# Nanobody edits against a (2Fe-2S) ferredoxin domain-containing protein

The target is a (2Fe-2S) ferredoxin domain-containing protein from Bacillota.

Target sequence: MKIAICTGSKCTFYGSSHIIESLEDLQESMQTMEGIRDDFVLEIELLPCEGHCKGDEKVAPLVYVDGEAVPMATGPMIMERVLNEAMRID

Starting nanobody, numbered sequentially along the chain: QVQLQESGGGLVQAGGSLRLSCAASGSPVSEAIMTWYRQAPGKQREWVATMDKFGYTGYASSVEGRFTLSRDNAKNTVYLQMNSLKPEDTAVYYCNLLRRRRSYWGQGTQVTVSS

Folding the sequences together gives this model.
């Protein structure tokens, strides 16, 4: 699972650094957490600003979950996506 | 040493309400990511709700609109207000404290919702 987080100044102002910190804490804690799939891998990528949050649209902070854009992201929103996949049973 | 004590579980009829508490010692809840999980018999542990240290909250879709997290920093406690309870909410509810790349679990509190 790949989480890409925009690090542009507008996204940082609206809290992308909080999202990064929360995901790094989660990533490390999952090594000792019960119920995590053995084959689950979390990749965190930091992206330069690509201008998607310019204009009237409310998009910051922008996060991509396996390539899917998630505008106005919060730590818990992204953590929900991560944990749902990490604990998924098929 | 970090310790978590869940309380407030019990038996309730469908449509009723309960408030769960998670009292922490040894680590401030105001600097932690506080998460509730639940586990029904024969099922895997399921994420329910998270409050981060910045006050942002998130809820599983199955409980959104019915459950509310809150935090009392003076009591070092988080609460899960559970409204409009359904039989499928029946589970042991666990509190998790995540701080400084370590997570800690409570022992759980049983919630049973009868139809």
């Amino acid at each position: 699972m790949k989480i890409a987080i925009c690090t542009g100044s507008k996204c940082t102002f609206y809290g992308s650094s909080h999202i990064i910190e929360s995901l790094e804490d989660l990533q490390e804690s999952m090594q000792t957490m019960e119920g995590i799939r053995d084959d689950f891998v979390l990749e965190i990528e930091l992206l330069p600003c690509e201008g998607h949050c310019k204009g009237d649209e409310k998009v910051a902070p922008l996060v991509y979950v396996d390539g899917e854009a998630v505008p106005m992201a919060t730590g818990p929103m992204i953590m929900e996506r991560v944990l749902n996949e990490a604990m998924r049973i098929d | 040493q970090v310790q978590l004590q869940e309380s407030g579980g019990g038996l309730v009829q469908a449509g009723g309400s309960l408030r769960l508490s998670c009292a922490a010692s040894g680590s401030p809840v105001s600097e932690a990511i506080m998460t509730w999980y639940r586990q029904a018999p024969g099922k895997q542990r399921e994420w329910v709700a998270t409050m981060d240290k910045f006050g942002y909250t998130g809820y599983a879709s199955s409980v959104e609109g019915r459950f509310t997290l809150s935090r009392d920093n003076a009591k070092n406690t988080v609460y899960l207000q559970m409204n409009s309870l359904k039989p499928e909410d029946t589970a042991v509810y666990y509190c998790n404290l995540l701080r400084r790349r370590r997570s800690y679990w409570g022992q759980g509190t049983q919630v049973t919702v009868s139809s």

All structures and binding changes described here are computational predictions, not experimental observations.

## CDR2 and position 101 of CDR3

The first candidate edits the nanobody at Tyr56→Leu in CDR2 and Arg101→Tyr in CDR3, and the prediction is a loss in affinity. Neither it nor the starting design can be placed reliably on the target, so contacts cannot explain the difference. The starting design remains the baseline.

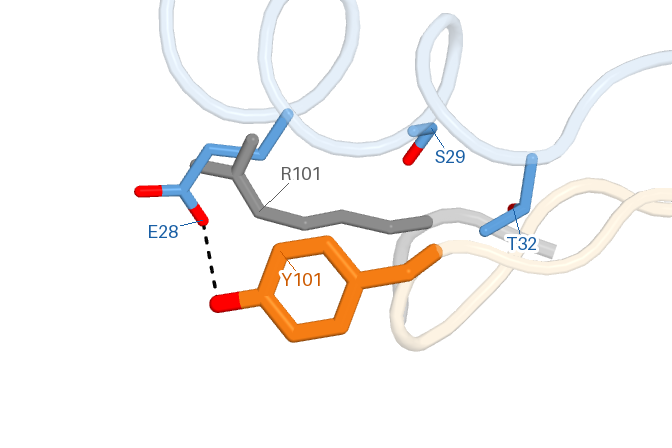
Arg101→Tyr near target Glu28, Ser29 and Thr32, with the old binder laid onto the new pose, the old side chain gray, the new one orange and target residues blue. Dashes in these pictures mark polar contacts in a single prediction; the text counts only contacts that most of the models share.

Thr50→Trp with Tyr59→Lys, both in CDR2, is computed to destabilize binding. The edits introduce a bulky ring and a positive charge, but the binding mode is still uncertain and offers no structural explanation. Neither is kept.

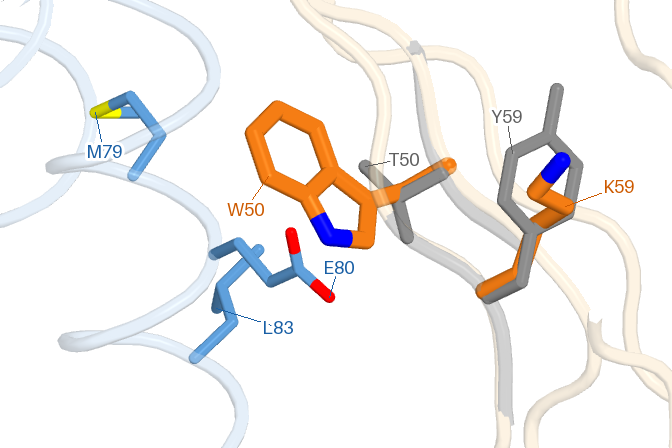
Thr50→Trp and Tyr59→Lys near target Met79, Glu80 and Leu83, with the old binder laid onto the new pose.

Between the baseline and a candidate carrying Tyr56→Asp and Gly58→Ala in CDR2, the better predicted binder is the candidate, by far. A well-defined complex now appears, in which Asp56 rests against target Thr74 and Pro76, and Ala58 against target Pro76 and Met77. The shorter residue at 56 may fit more easily at the start of this target helix, while alanine offers a methyl group to a nonpolar surface and may stiffen the backbone. The two contributions cannot be separated, and both edits enter the baseline.

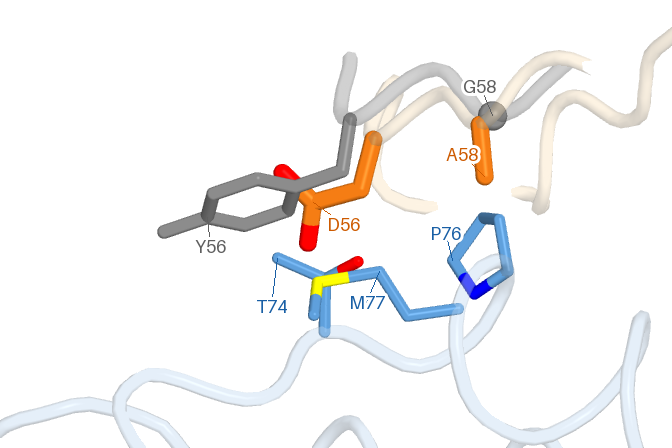
Tyr56→Asp and Gly58→Ala beside target Thr74, Pro76 and Met77.

In this binder, the CDR2 edits Asp52→Gly and Phe54→Ile are predicted to reduce binding sharply. In the baseline, Asp52 hydrogen-bonds to target Ser22 and lies against target Pro76, while Phe54 covers target His18 and Glu21. The candidate has no dependable placement. Glycine cannot supply the side-chain hydrogen bond and isoleucine lacks the flat ring, so either edit could be responsible. Both are dropped.

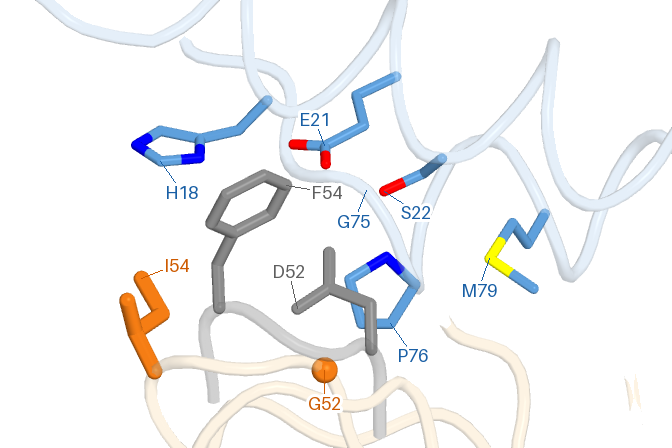
Asp52→Gly and Phe54→Ile among target His18, Glu21, Ser22 and Pro76.

For Thr50→Ser with Asp52→Gly, the expected result is a large loss in affinity. Thr50 sits against target Pro76 alongside Asp52, and trimming both leaves the complex poorly defined. The recurrence of Gly52 suggests that the aspartate matters, although the lost threonine methyl may also count. The baseline stands.

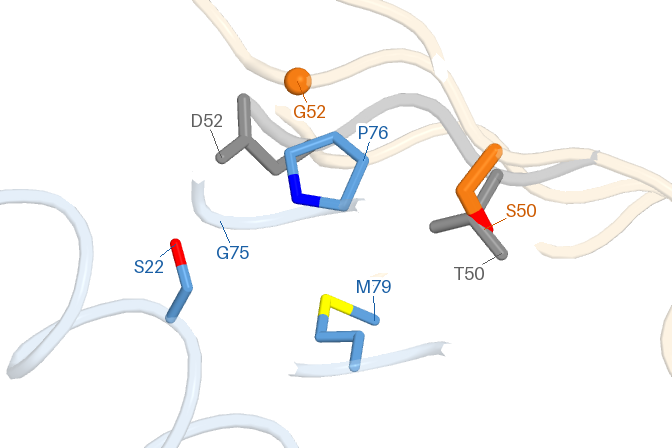
Thr50→Ser and Asp52→Gly with target Ser22, Gly75, Pro76 and Met79.

## CDR1 and CDR3 along the target helices

Ile33→Leu, alone in CDR1, is modelled as strongly destabilizing for binding. Isoleucine bridges two target helices, meeting Asp25 and Leu26 on one and Met79 on the other, whereas leucine retains only target Met79. These side chains have the same size and similar hydrophobicity, so the site appears to select for where the chain branches. Ile33 stays.

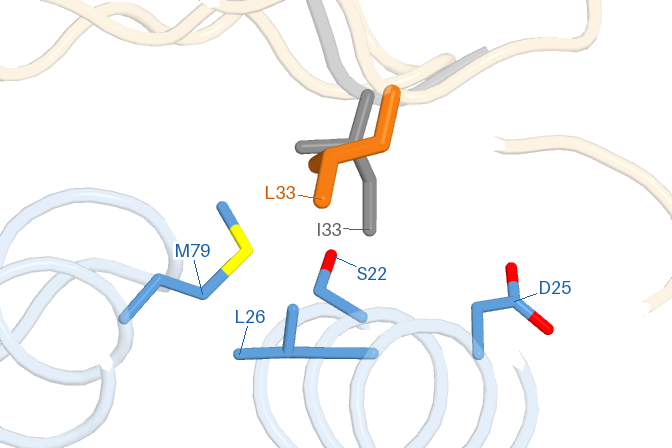
Ile33→Leu among target Ser22, Asp25, Leu26 and Met79.

Of the baseline and a candidate with Arg99→Tyr and Ser103→Ile in CDR3, the baseline is predicted to bind far better and is retained. Arg99 only grazes target Ser29, while Ser103 lies against target Met33. With both replaced, no reliable binding mode emerges. A branched side chain may crowd the site at 103, but this pair alone cannot show that.

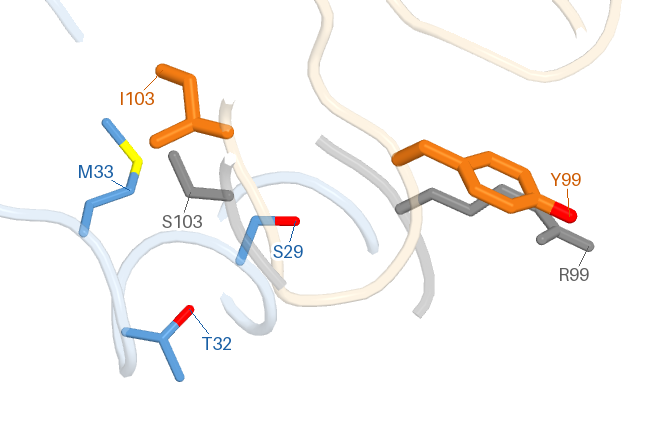
Arg99→Tyr and Ser103→Ile near target Ser29, Thr32 and Met33.

On its own, Arg99→Tyr boosts predicted binding. Tyrosine brushes target Ser29 as lightly as arginine does, and the added packing is elsewhere, between binder Asp52 and target Ser22. Local contacts therefore do not explain the gain. The result does point to Ile103 as the likely liability in the preceding pair. Tyr99 joins the baseline.

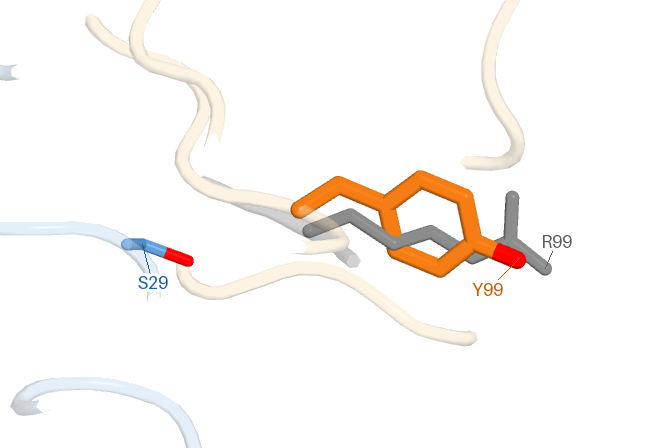
Arg99→Tyr beside target Ser29.

The prediction for Arg102→Gly with Ser103→Leu in CDR3 is a steep fall in affinity. Arg102 makes only glancing contact with target Ser29 and Thr32, and Ser103 meets target Met33; the edited binder has no trustworthy placement. Leucine might seem a natural partner for methionine, yet a larger residue at 103 again accompanies a loss, possibly for lack of room. The pair is set aside.

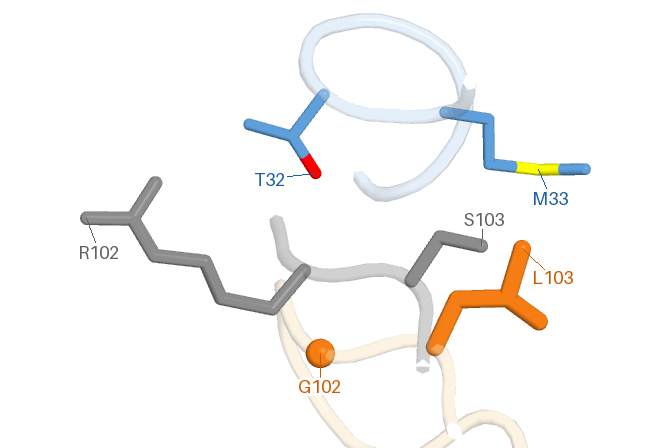
Arg102→Gly and Ser103→Leu near target Thr32 and Met33.

Phe54→Gln in CDR2 with Arg101→Pro in CDR3 is computed to destabilize binding severely. Gln54 keeps the contact with target His18 but gives up target Glu21. Arg101 lies along target Glu28 and forms a backbone hydrogen bond to target Thr32, whereas Pro101 merely skims that stretch. Proline restricts the backbone and lacks an amide hydrogen, which may disturb the loop. Binder Ile33 also loses target Asp25 and Leu26, and binder Thr50 loses target Pro76. A new salt bridge from binder Arg100 to target Glu28 evidently does not compensate, and neither edit is kept.

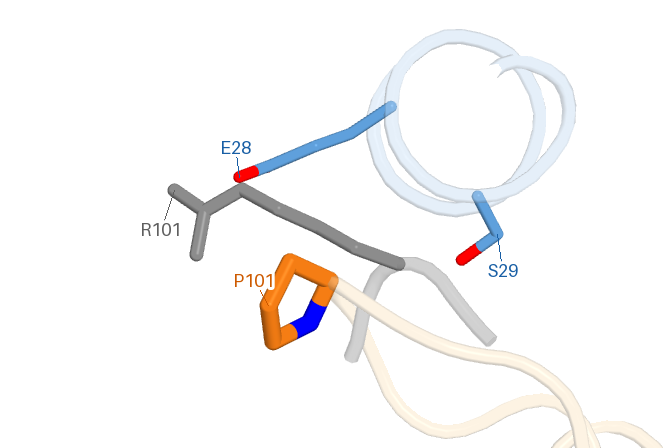
Arg101→Pro beside target Glu28 and Ser29.

When Ile33→Met with Arg102→Gln is compared with the baseline, the baseline is much the better predicted binder and remains in place. Binder Met33 reaches target Ser22 and Met79 but misses target Asp25 and Leu26, and Gln102 makes no lasting contact where arginine made a faint one. Binder Leu98 trades target Met33 for target Asp25, while binder Asp52 and Ala58 lose packing against target Ser22 and Met77, respectively. The resemblance to Ile33→Leu suggests a shape mismatch at 33, though a cost from Gln102 is not excluded.

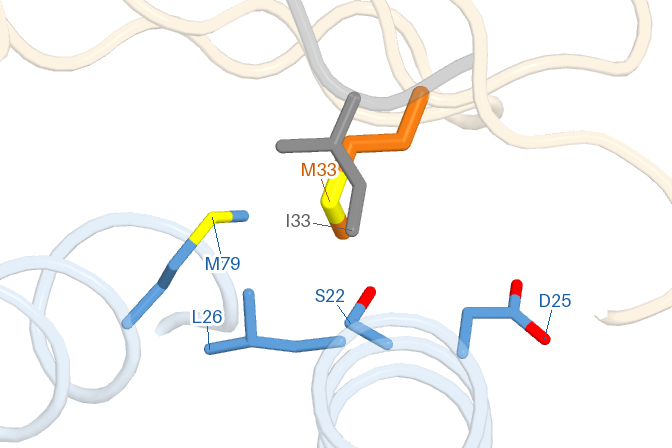
Ile33→Met among target Ser22, Asp25, Leu26 and Met79.

## The surfaces around target Pro76 and Ser29

In CDR2, Asp56→Glu greatly reduces modelled binding. Aspartate fits against target Thr74 and Pro76, but with glutamate the binder's position becomes uncertain. The edit preserves the charge and adds just a methylene group, so the preference probably concerns length and geometry more than negative charge alone. Asp56 is retained.

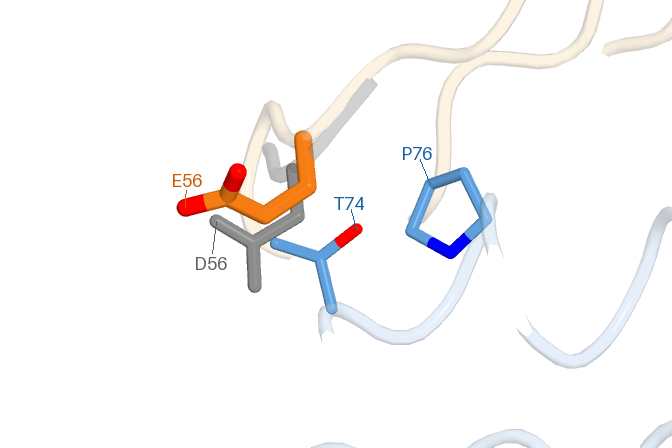
Asp56→Glu beside target Thr74 and Pro76.

For Arg102→Gly with Ser103→Ala, a gain in affinity is expected. Direct contacts change little: Gly102 still grazes target Ser29 and Thr32, and Ala103 rests on target Met33. Nearby, the backbone of binder Arg100 gains hydrogen bonding to target Ser29, including to its backbone, although binder Asp52 loses packing against target Ser22. Glycine may let the loop settle more closely, but neither edit is tested alone. This candidate differs from the earlier Gly102/Leu103 candidate only at 103, where alanine is clearly favored over leucine. Both edits are carried forward.

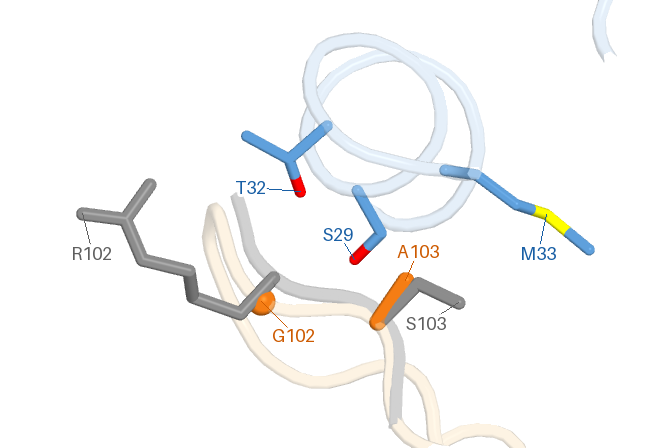
Arg102→Gly and Ser103→Ala near target Ser29, Thr32 and Met33.

The computed verdict on Ile33→Met with Tyr99→Gly is strong destabilization of binding. Binder Met33 holds only target Met79, again missing target Asp25 and Leu26. Gly99 preserves the backbone hydrogen bond that Tyr99 now makes to target Ser29, but hydrogen bonds from binder Arg100 to target Ser29 and from binder Asp52 to target Ser22 disappear. Poorer CDR1 packing and a looser CDR3 could both contribute. The baseline is unchanged.

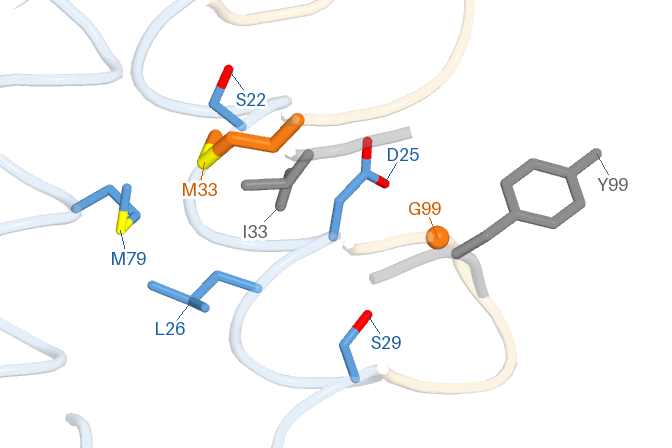
Ile33→Met and Tyr99→Gly with target Ser22, Asp25, Leu26, Ser29 and Met79.

Between the baseline and a candidate with Ala58→Trp in CDR2 and Ala103→Leu in CDR3, predicted binding heavily favors the baseline. Ala58 sits against target Pro76 and Met77, and Ala103 against target Met33. Enlarging both leaves no convincing complex. Crowding would fit the other bulky replacements at 103, so the effect of tryptophan itself is unresolved. Both alanines stay.

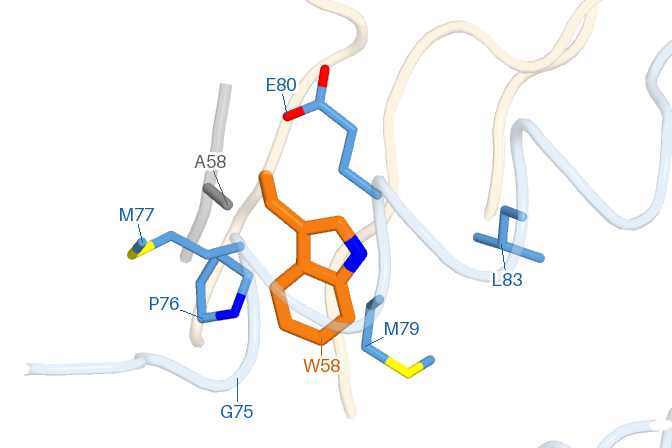
Ala58→Trp among target Pro76, Met77, Met79, Glu80 and Leu83.

## Hydrophobic side chains in CDR2 and CDR3

In this binder, Phe54→Gly is predicted to reduce binding. The ring's packing against target His18 and Glu21 is gone, and glycine makes no persistent contact. The binder shifts: its framework residues Tyr37 and Glu46 reach target Glu34 and Ile89, respectively, while its Ile33 leaves target Asp25, Leu26 and Met79. Phe54 thus appears to help set the orientation of the whole nanobody, and it is kept.

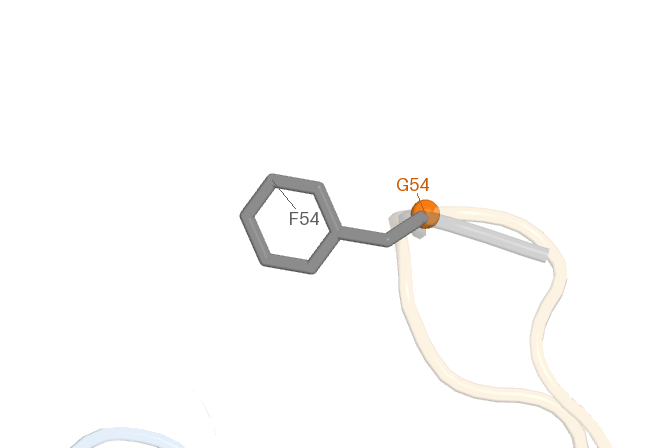
Phe54→Gly, with the old binder laid onto the new pose and no target residue close enough to be drawn.

For Leu98→Ala in CDR3, the prediction is no real difference in affinity. Leucine lies against target Ser29 and Met33, whereas alanine scarcely reaches target Ser29, and binder Tyr99 and Arg100 lose some backbone hydrogen bonding to that serine. In exchange, binder Tyr37 and Trp105 meet target Met87, and Trp105 hydrogen-bonds to the backbone of target Glu34. These changes may offset one another. The baseline keeps Leu98.

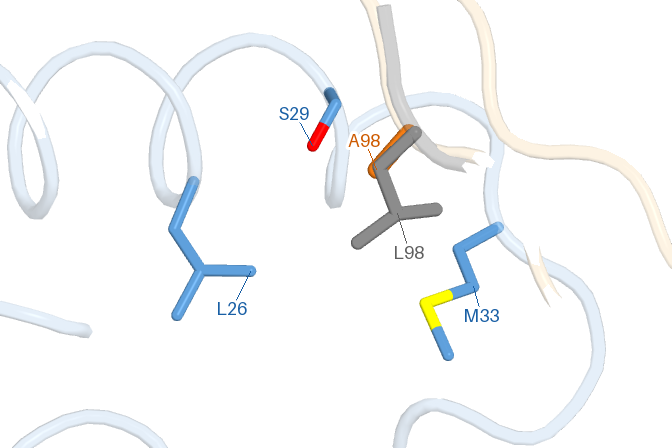
Leu98→Ala near target Leu26, Ser29 and Met33.

## The interface as a whole

The best design carries Tyr56→Asp, Gly58→Ala, Arg99→Tyr, Arg102→Gly and Ser103→Ala. It is predicted to bind far better than the starting nanobody, and its interface is modelled with confidence.

Final sequence: QVQLQESGGGLVQAGGSLRLSCAASGSPVSEAIMTWYRQAPGKQREWVATMDKFGDTAYASSVEGRFTLSRDNAKNTVYLQMNSLKPEDTAVYYCNLLYRRGAYWGQGTQVTVSS

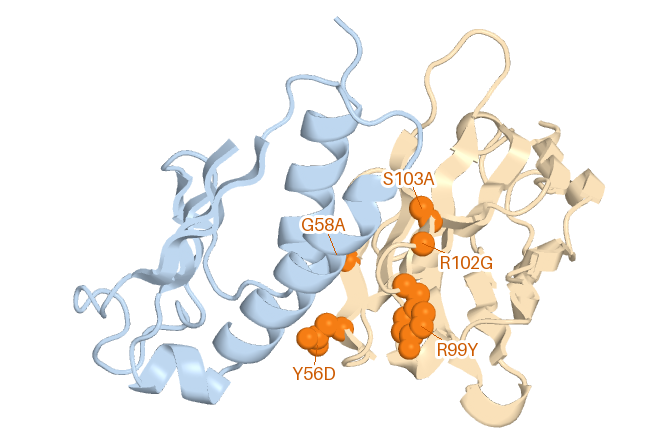
The final complex, with the target pale blue, the binder pale orange and side chains that differ from the start as orange spheres.

The predictions favor a binder that fits closely across two target helices. Isoleucine at binder position 33 spans target Asp25, Leu26 and Met79 in a way that leucine and methionine do not. In CDR2, the favored arrangement has an aromatic ring at 54 against target His18 and Glu21, and an aspartate at 52 hydrogen-bonded to target Ser22. Compact binder residues, Thr50, Asp56 and Ala58, surround target Pro76. Binder Lys53 forms salt bridges with target Glu21 and Asp25, and framework Trp47 and Trp105 meet target Glu80 and Met33, respectively, although no edit tests these positions.

CDR3 appears to work largely through its backbone, with positions 99 to 101 hydrogen-bonding to target Ser29 and Thr32. The predictions prefer tyrosine to arginine at 99, favor glycine at 102 paired with alanine at 103, and tolerate either leucine or alanine at 98. They argue against reshaping Ile33, lengthening Asp56, removing the Phe54 ring or placing a bulky residue at 103. Glycine at 52 or 99, proline at 101 and tryptophan at 58 also warrant caution, though each is seen only alongside another edit.